# Substitutions in a minibinder against an Armatimonadota macro domain protein

Target, a macro domain-containing protein from an Armatimonadota bacterium: MLFGFSPKPVLRERVGQCTVELYHVLYLRSLRADALILLSNRLLWMGARVSKRVRDEAGDMVEDEARRYAPLPPGEAIHTGGGMLRVRYIVHANPLDEQLIATPELLAAALDSAIKRCEELGARRVIFPDFTDQLVGWNPEECAHAILEAIQRNEGRLQSALIACWDKAHLEGYQHVLARRR

Starting binder, 92 residues: MLSRKQKLASLAEWVYEYGRAYLDGELTLSAEPFPLPEDPSDEDIADAVRRLEAEPGSPEEKGERLAAAARSRAQVERMYDVIMRLAEEADD

Computed backbone of the complex, before any changes:
Amino acid sequence: MLFGFSPKPVLRERVGQCTVELYHVLYLRSLRADALILLSNRLLWMGARVSKRVRDEAGDMVEDEARRYAPLPPGEAIHTGGGMLRVRYIVHANPLDEQLIATPELLAAALDSAIKRCEELGARRVIFPDFTDQLVGWNPEECAHAILEAIQRNEGRLQSALIACWDKAHLEGYQHVLARRR
Amino acid sequence: MLSRKQKLASLAEWVYEYGRAYLDGELTLSAEPFPLPEDPSDEDIADAVRRLEAEPGSPEEKGERLAAAARSRAQVERMYDVIMRLAEEADD
């Protein structure tokens, strides 16, 4: 259980009808939302980088549930419960092609599929963990643009987006992109 | 054509996929394990990856060989992390 503190966003901006907030976090469980979008893989293993952080906080039961839907085709999404996180759902989306390579097109497709799944679930307040360390060749500004572009392509589907960053250098990249939108 | 970063990232994903399937009993690996100490350090893993890069073959083929050397779920996760770190450091 958290110590009753509510984290403050570093930045809050409107992107169309969606309020986007940026958070510097130690733990994802400090945030409350309807869902968390997790970039995943074909077999829905949660053992690396961001997915391991999510499994460690949410519990192994989330990975066990997700595994029942394997294989997850490129660009598609499924959902599970949120485990011990303060979300109702985790939405797992696959940005990897058949050679297990992420492409900008598949990342965009995976984010679109995840956001549409969130809307179908009635999940309008959604956490986007920083995925900079998860996909090779992506810097924080590119990740921020990918999330913002996905929100814009899906105008009206989300009410709130919470971007969660552990790394301060990554946070600065997200902040730079969000602040320039004014 | 895949860059070095892309090949390494793909290798990491194949190690993870094959390693978990093998260790969970869902798949039998036919590849000979790539030589590694029983409890390899991160440097041992990085050196193995660099040697595999110098060999012919696809990231998938190399991934199967490295995954066959893993003895636990935790080792597969460590292999993934080491390979991704190498991919992040690689020049394209």

The binder meets the target mainly through its helices 1 and 4. The target presents loops at N41–R49, L96–I101 and T132–V136, which mix nonpolar and charged side chains, along with the helical residues K52, R55, E63 and R67. All structures and outcomes here are computed predictions, not measurements. Each step substitutes binder residues in the best design so far and is compared with that design.

## Step 1. R20S and D81S

R20, in helix 1, lies against target W45 and pairs with target E63, close to the like-charged R55. D81, in helix 4, forms a salt bridge and a backbone hydrogen bond with target R49. With both changed to serine, predicted binding is reduced, and the starting design stays. S20 still touches W45, but S81 only grazes R49. The missing charge pairs probably outweigh any relief from repulsion.

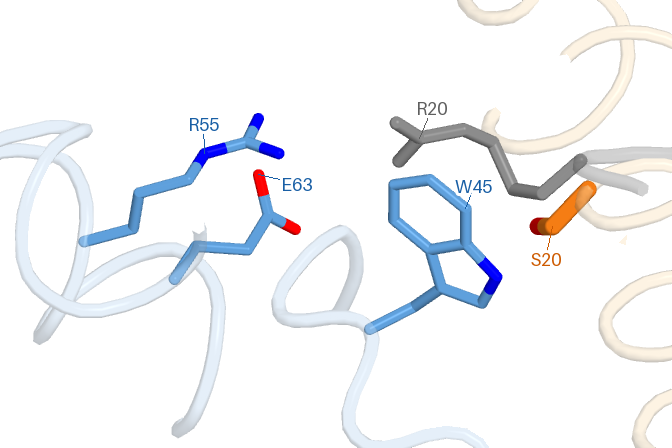
R20S beside target W45, R55 and E63, with the old side chain gray, the new one orange and target residues blue. Each close-up shows one of several predicted models, with close polar atoms joined by dashes; the text counts only contacts that most of the models share.

## Step 2. W14A

W14, in helix 1, rests on target Q99 and L100. The modelled interface deteriorates sharply, and the substitution is dropped. A14 hardly reaches L100, which suggests that this loop needs a broad nonpolar surface that a methyl group cannot supply.

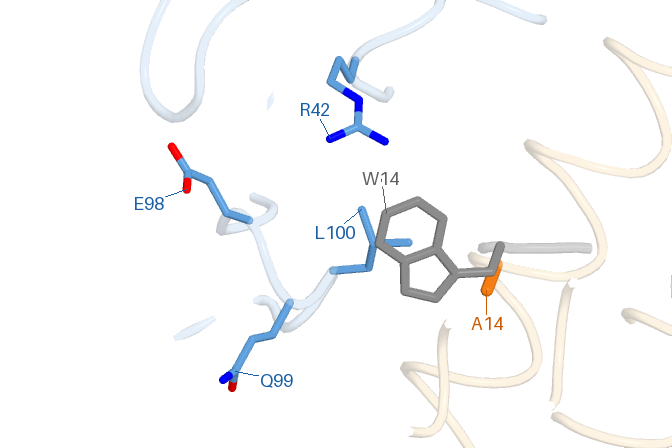
W14A with target R42, E98, Q99 and L100.

## Step 3. L2F and E17I

L2, in the N-terminal loop, touches target I101. E17, in helix 1, pairs with target R42 and lies against L43. The variant is inferior by the score and is set aside. F2 and I17 keep the contacts with I101 and L43, so the lost R42 salt bridge is the likelier cause, although neither substitution is tested alone.

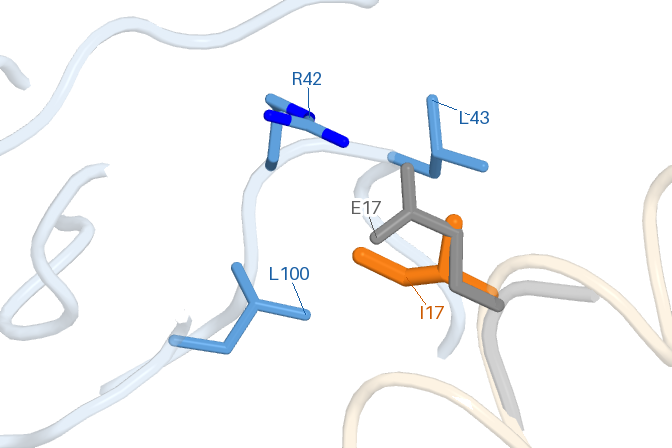
E17I with target R42, L43 and L100.

## Step 4. E13N

E13, in helix 1, sits against target L96 and L100. Predicted binding is improved, and E13N is carried forward. N13 hydrogen-bonds to the backbone of L100 while still touching that residue, and binder E17 now reaches L100 too. A short, neutral amide plausibly suits these leucines better than a carboxylate, which is costly to shield from water.

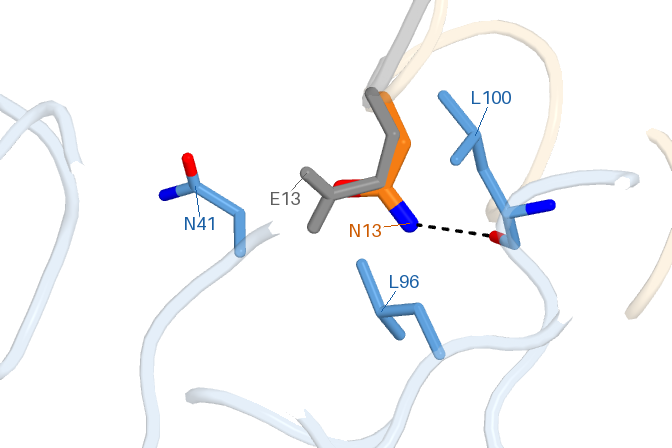
E13N with target N41, L96 and L100.

## Step 5. L2R and Y16F

Binder L2 contacts target I101, while Y16, in helix 1, lies on target W45 and G47 and hydrogen-bonds to the G47 backbone. The modelled interface improves, and both substitutions are kept. R2 retains I101 and adds a salt bridge to target D97. F16 gives up the hydrogen bond but covers the whole stretch from W45 to A48. Binder R20 also gains a hydrogen bond to the target M46 backbone, and binder E26 meets W45. The new charge pair, a closer fit of the ring, or both may be responsible.

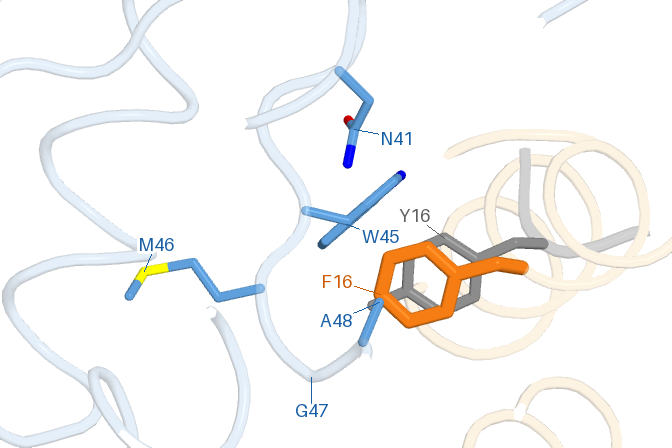
Y16F with target N41, W45, M46, G47 and A48.

## Step 6. A74E

A74, in helix 4, has no lasting contact with the target. Predicted binding is essentially unchanged, so alanine stays. E74 makes no stable contact either, which probably explains why its charge matters so little.

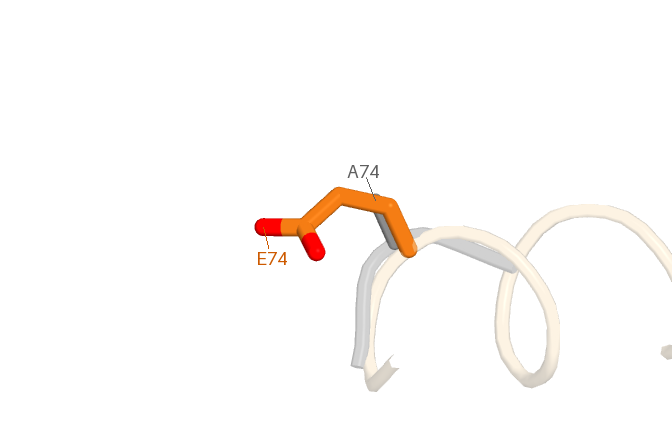
A74E, with no target residue near enough to be drawn.

## Step 7. E17Q and E77L

Binder E17 pairs with target R42 and touches L43 and L100. E77, in helix 4, lies on target G47 and pairs with K52 and R55. This variant scores below the best design so far and is discarded. Q17 touches target N41, L43 and L100, and L77 touches A48 and K52, but neither can form a salt bridge. Neutral contact appears to be a poor exchange for charge pairing on this basic surface.

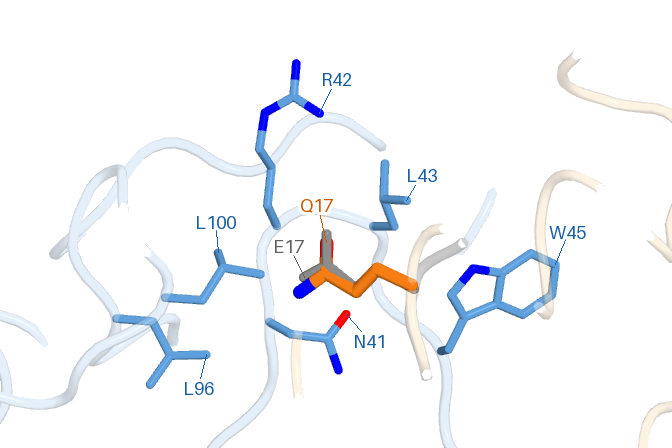
E17Q with target N41, R42, L43, W45, L96 and L100.

## Step 8. A9V and A87R

A9, in helix 1, and A87, in helix 4, both contact target V136. Predicted binding is greatly reduced, and both alanines are retained. V9 still meets V136, but R87 only brushes it and target D133, while binder K5 and M84 lose their contact with V136. Larger side chains may hold the helices away from this valine, though either substitution could be the cause.

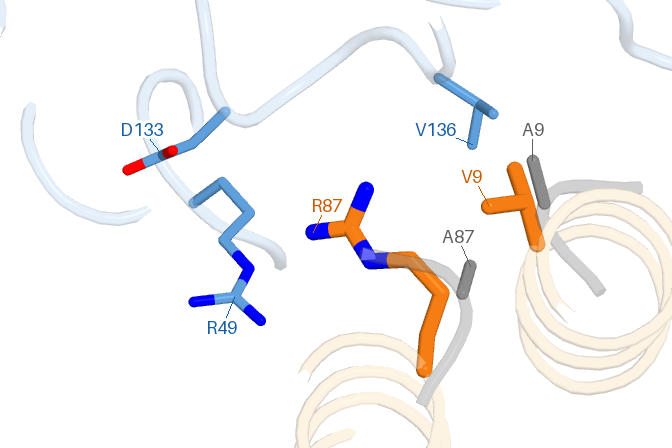
A87R and A9V with target R49, D133 and V136.

## Step 9. K5Y and E77W

K5, in helix 1, leans on target V136, and binder E77 contacts target G47 and pairs with K52 and R55. The result is far inferior by the score and is not kept. The complex cannot be modelled with confidence, so no new contacts can be described. Lost charge pairing and added aromatic bulk are both possible causes.

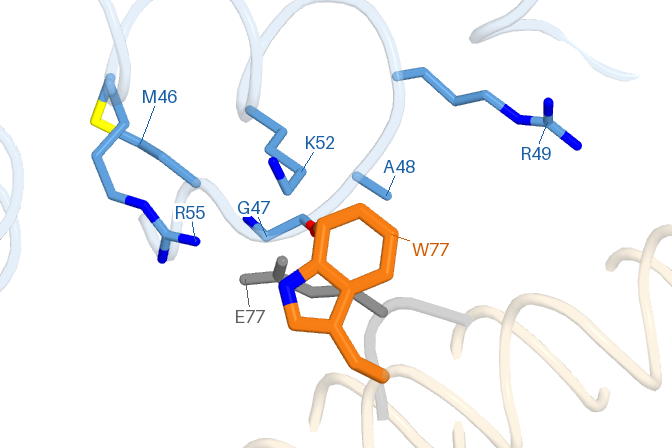
E77W with target M46, G47, A48, R49, K52 and R55.

## Step 10. E17K and E77A

Binder E17 pairs with target R42, and binder E77 with target K52 and R55. The modelled interface deteriorates severely, and the glutamates stay. No reliable binding arrangement emerges. Chemistry suggests that lysine would repel R42, while alanine would leave K52 and R55 without their acidic partner.

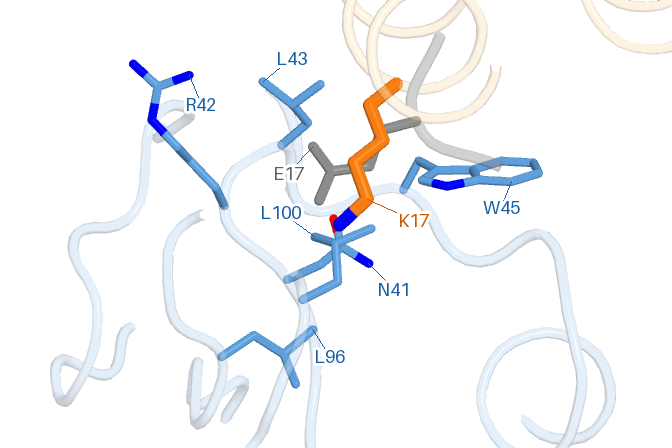
E17K with target N41, R42, L43, W45, L96 and L100.

## Step 11. N13D and M84E

Binder N13 hydrogen-bonds to the target L100 backbone, and M84, in helix 4, rests on target V136. Predicted binding falls steeply, and the pair is rejected. The binder's placement is too uncertain to assign contacts. Each substitution would put a carboxylate against a nonpolar side chain, and aspartate also lacks the hydrogen-bond donor of asparagine, but these effects cannot be separated.

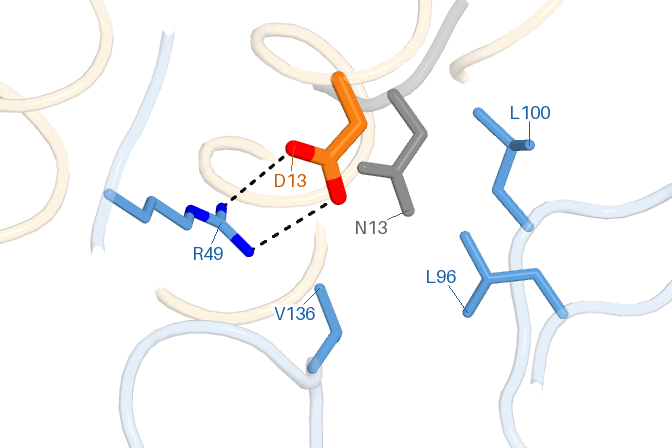
N13D with target R49, L96, L100 and V136.

## Step 12. R85K and A87V

In helix 4, R85 just reaches target R49, and A87 contacts target V136. By the score the variant is much inferior, and it is dropped. K85 and V87 make the same contacts as before, although binder R20 loses its hydrogen bond to target M46. The contacts do not explain so large a drop. Crowding by the branched valine, which also favors helices less than alanine does, is one possibility.

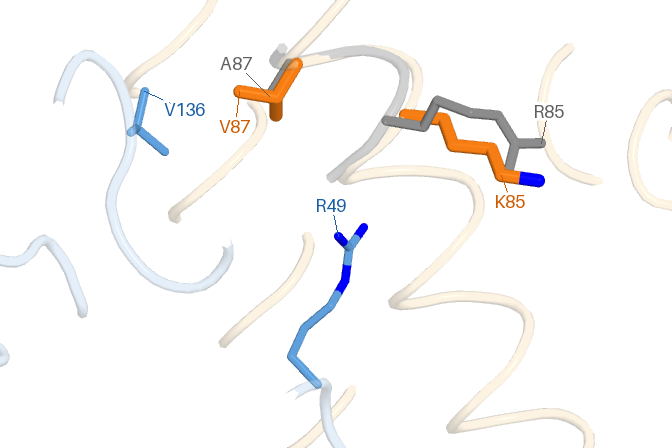
A87V and R85K with target R49 and V136.

## Step 13. E17S and E77W

Binder E17 touches target L43 and L100 as well as pairing with R42, and binder E77 pairs with target K52 and R55. Predicted binding is strongly reduced, so neither substitution is adopted. S17 is only loosely in touch with target L43, W45 and L100. W77 hydrogen-bonds to the target G47 backbone and lies on A48 and K52, which apparently cannot make up for the missing salt bridges.

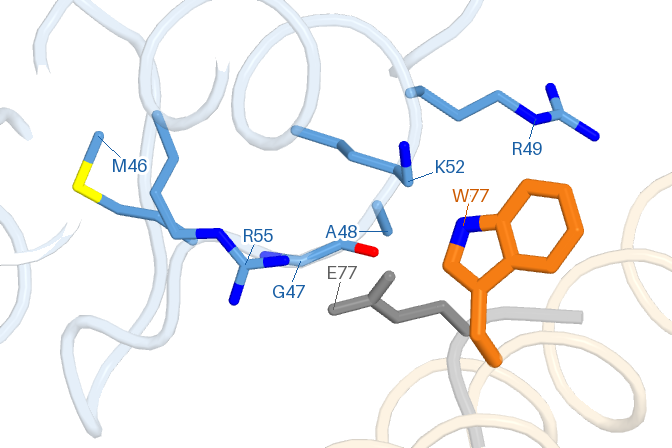
E77W with target M46, G47, A48, R49, K52 and R55.

## Step 14. Q6T and D81E

Q6, in helix 1, skims target I101, and binder D81 holds target R49 through a salt bridge and a backbone hydrogen bond. The score is about level, and the best design so far stands. T6 sits more fully on I101, while E81 keeps the salt bridge but loses the hydrogen bond. Either acid seems able to serve R49, unless the two substitutions offset each other.

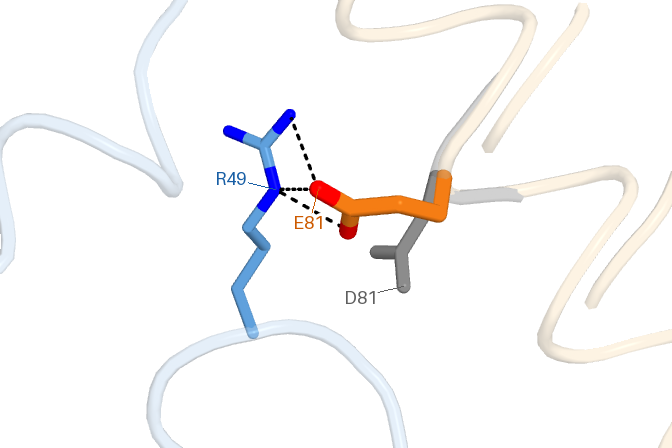
D81E with target R49.

## Step 15. S10E and E88S

S10, in helix 1, hydrogen-bonds to the target Q99 backbone and touches I101. E88, in helix 4, pairs with target R49 but lies near the like-charged D133. The modelled interface deteriorates, and the variant is set aside. E10 keeps I101 without the hydrogen bond, and S88 has no persistent target contact. Either loss may contribute, since nothing replaces them.

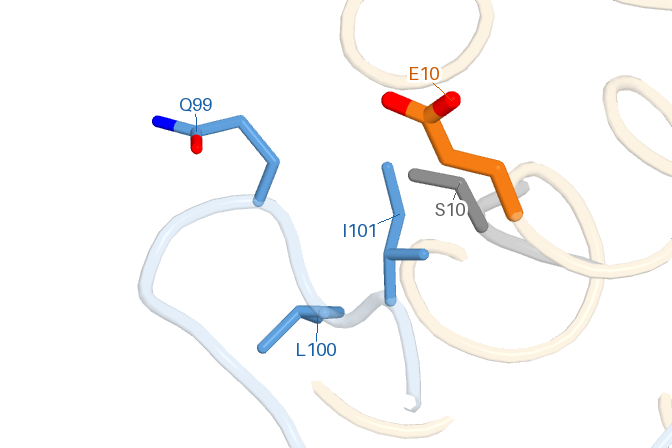
S10E with target Q99, L100 and I101.

## Step 16. R2I and A87F

Binder R2 pairs with target D97 and touches I101, while binder A87 contacts target V136. Predicted binding is much reduced, and neither substitution is kept. I2 has no regular contact with the target. F87 still meets V136, but binder K5 loses it, and binder R20 and E26 lose contacts with target M46 and W45, respectively. These distant losses suggest that the ring shifts the binder, although R2I may share the responsibility.

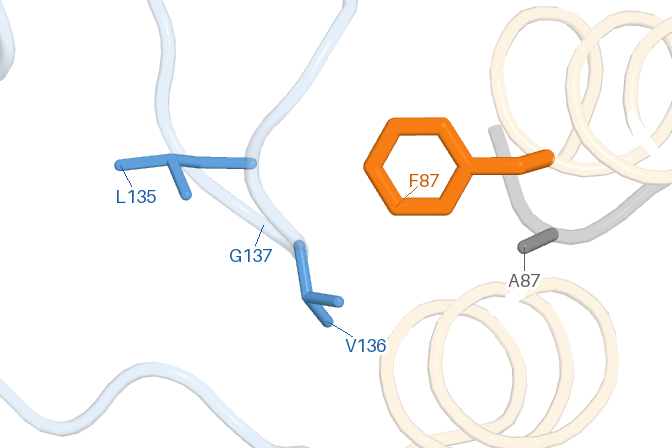
A87F with target L135, V136 and G137.

## Step 17. D24A and E88M

D24, in helix 1, lies against target W45, and binder E88 pairs with target R49 while sitting close to D133. The variant is superior by the score, and both substitutions are carried forward. A24 keeps the W45 contact without a charge. M88 gives up the salt bridge but settles on target D133 and V136, adding nonpolar contact that serine did not provide in step 15. This contact and the relief of repulsion may explain the gain, though D24A could also contribute. The salt bridge from binder E77 to target K52 disappears, as in several lower-scoring variants, so it seems dispensable.

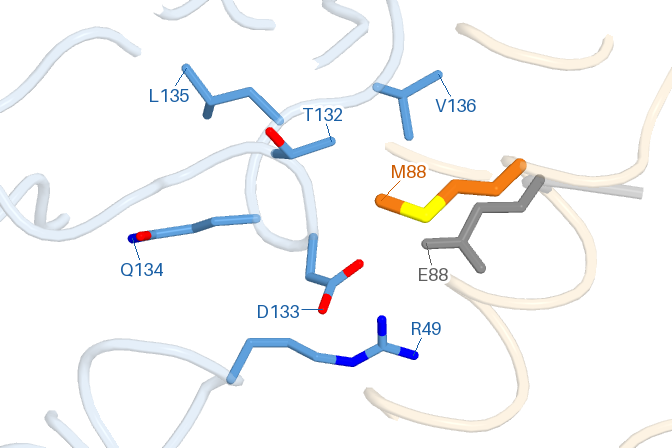
E88M with target R49, T132, D133, Q134, L135 and V136.

## The final design

The best design overall comes from step 17 and carries L2R, E13N, Y16F, D24A and E88M. Its interface is modelled with confidence, and its predicted binding is far better than that of the starting design.

Final binder: MRSRKQKLASLANWVFEYGRAYLAGELTLSAEPFPLPEDPSDEDIADAVRRLEAEPGSPEEKGERLAAAARSRAQVERMYDVIMRLAMEADD

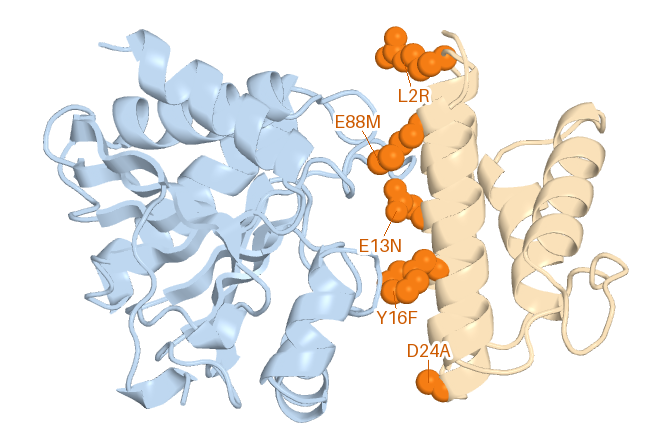
The whole final complex, with the target pale blue, the binder pale orange and the side chains that differ from the start as orange spheres.

## What the target wants from a binder

At the target's Q99–I101 loop, the predictions favor a large nonpolar ring at binder position 14 and a neutral amide at 13, the two preferences supported by single substitutions. Binder S10 adds a backbone hydrogen bond there. Along target W45–A48, the favored design has phenylalanine at 16, arginine at 20 and alanine at 24. Arginine at 2 is less certain, because its contacts do not persist in the final model.

The target's basic residues appear to want acids: E17 for R42, E77 for R55, and aspartate or glutamate at 81 for R49. Around target V136, the predictions favor alanines at binder positions 9 and 87 and flexible methionines at 84 and 88.

The changes to avoid are stripping the ring from 14, neutralizing or reversing the acids at 17, 77 and 81, placing acids at 13 or 84, and enlarging 87. Most of these cautions rest on paired substitutions, so the predicted cost of each alone remains uncertain.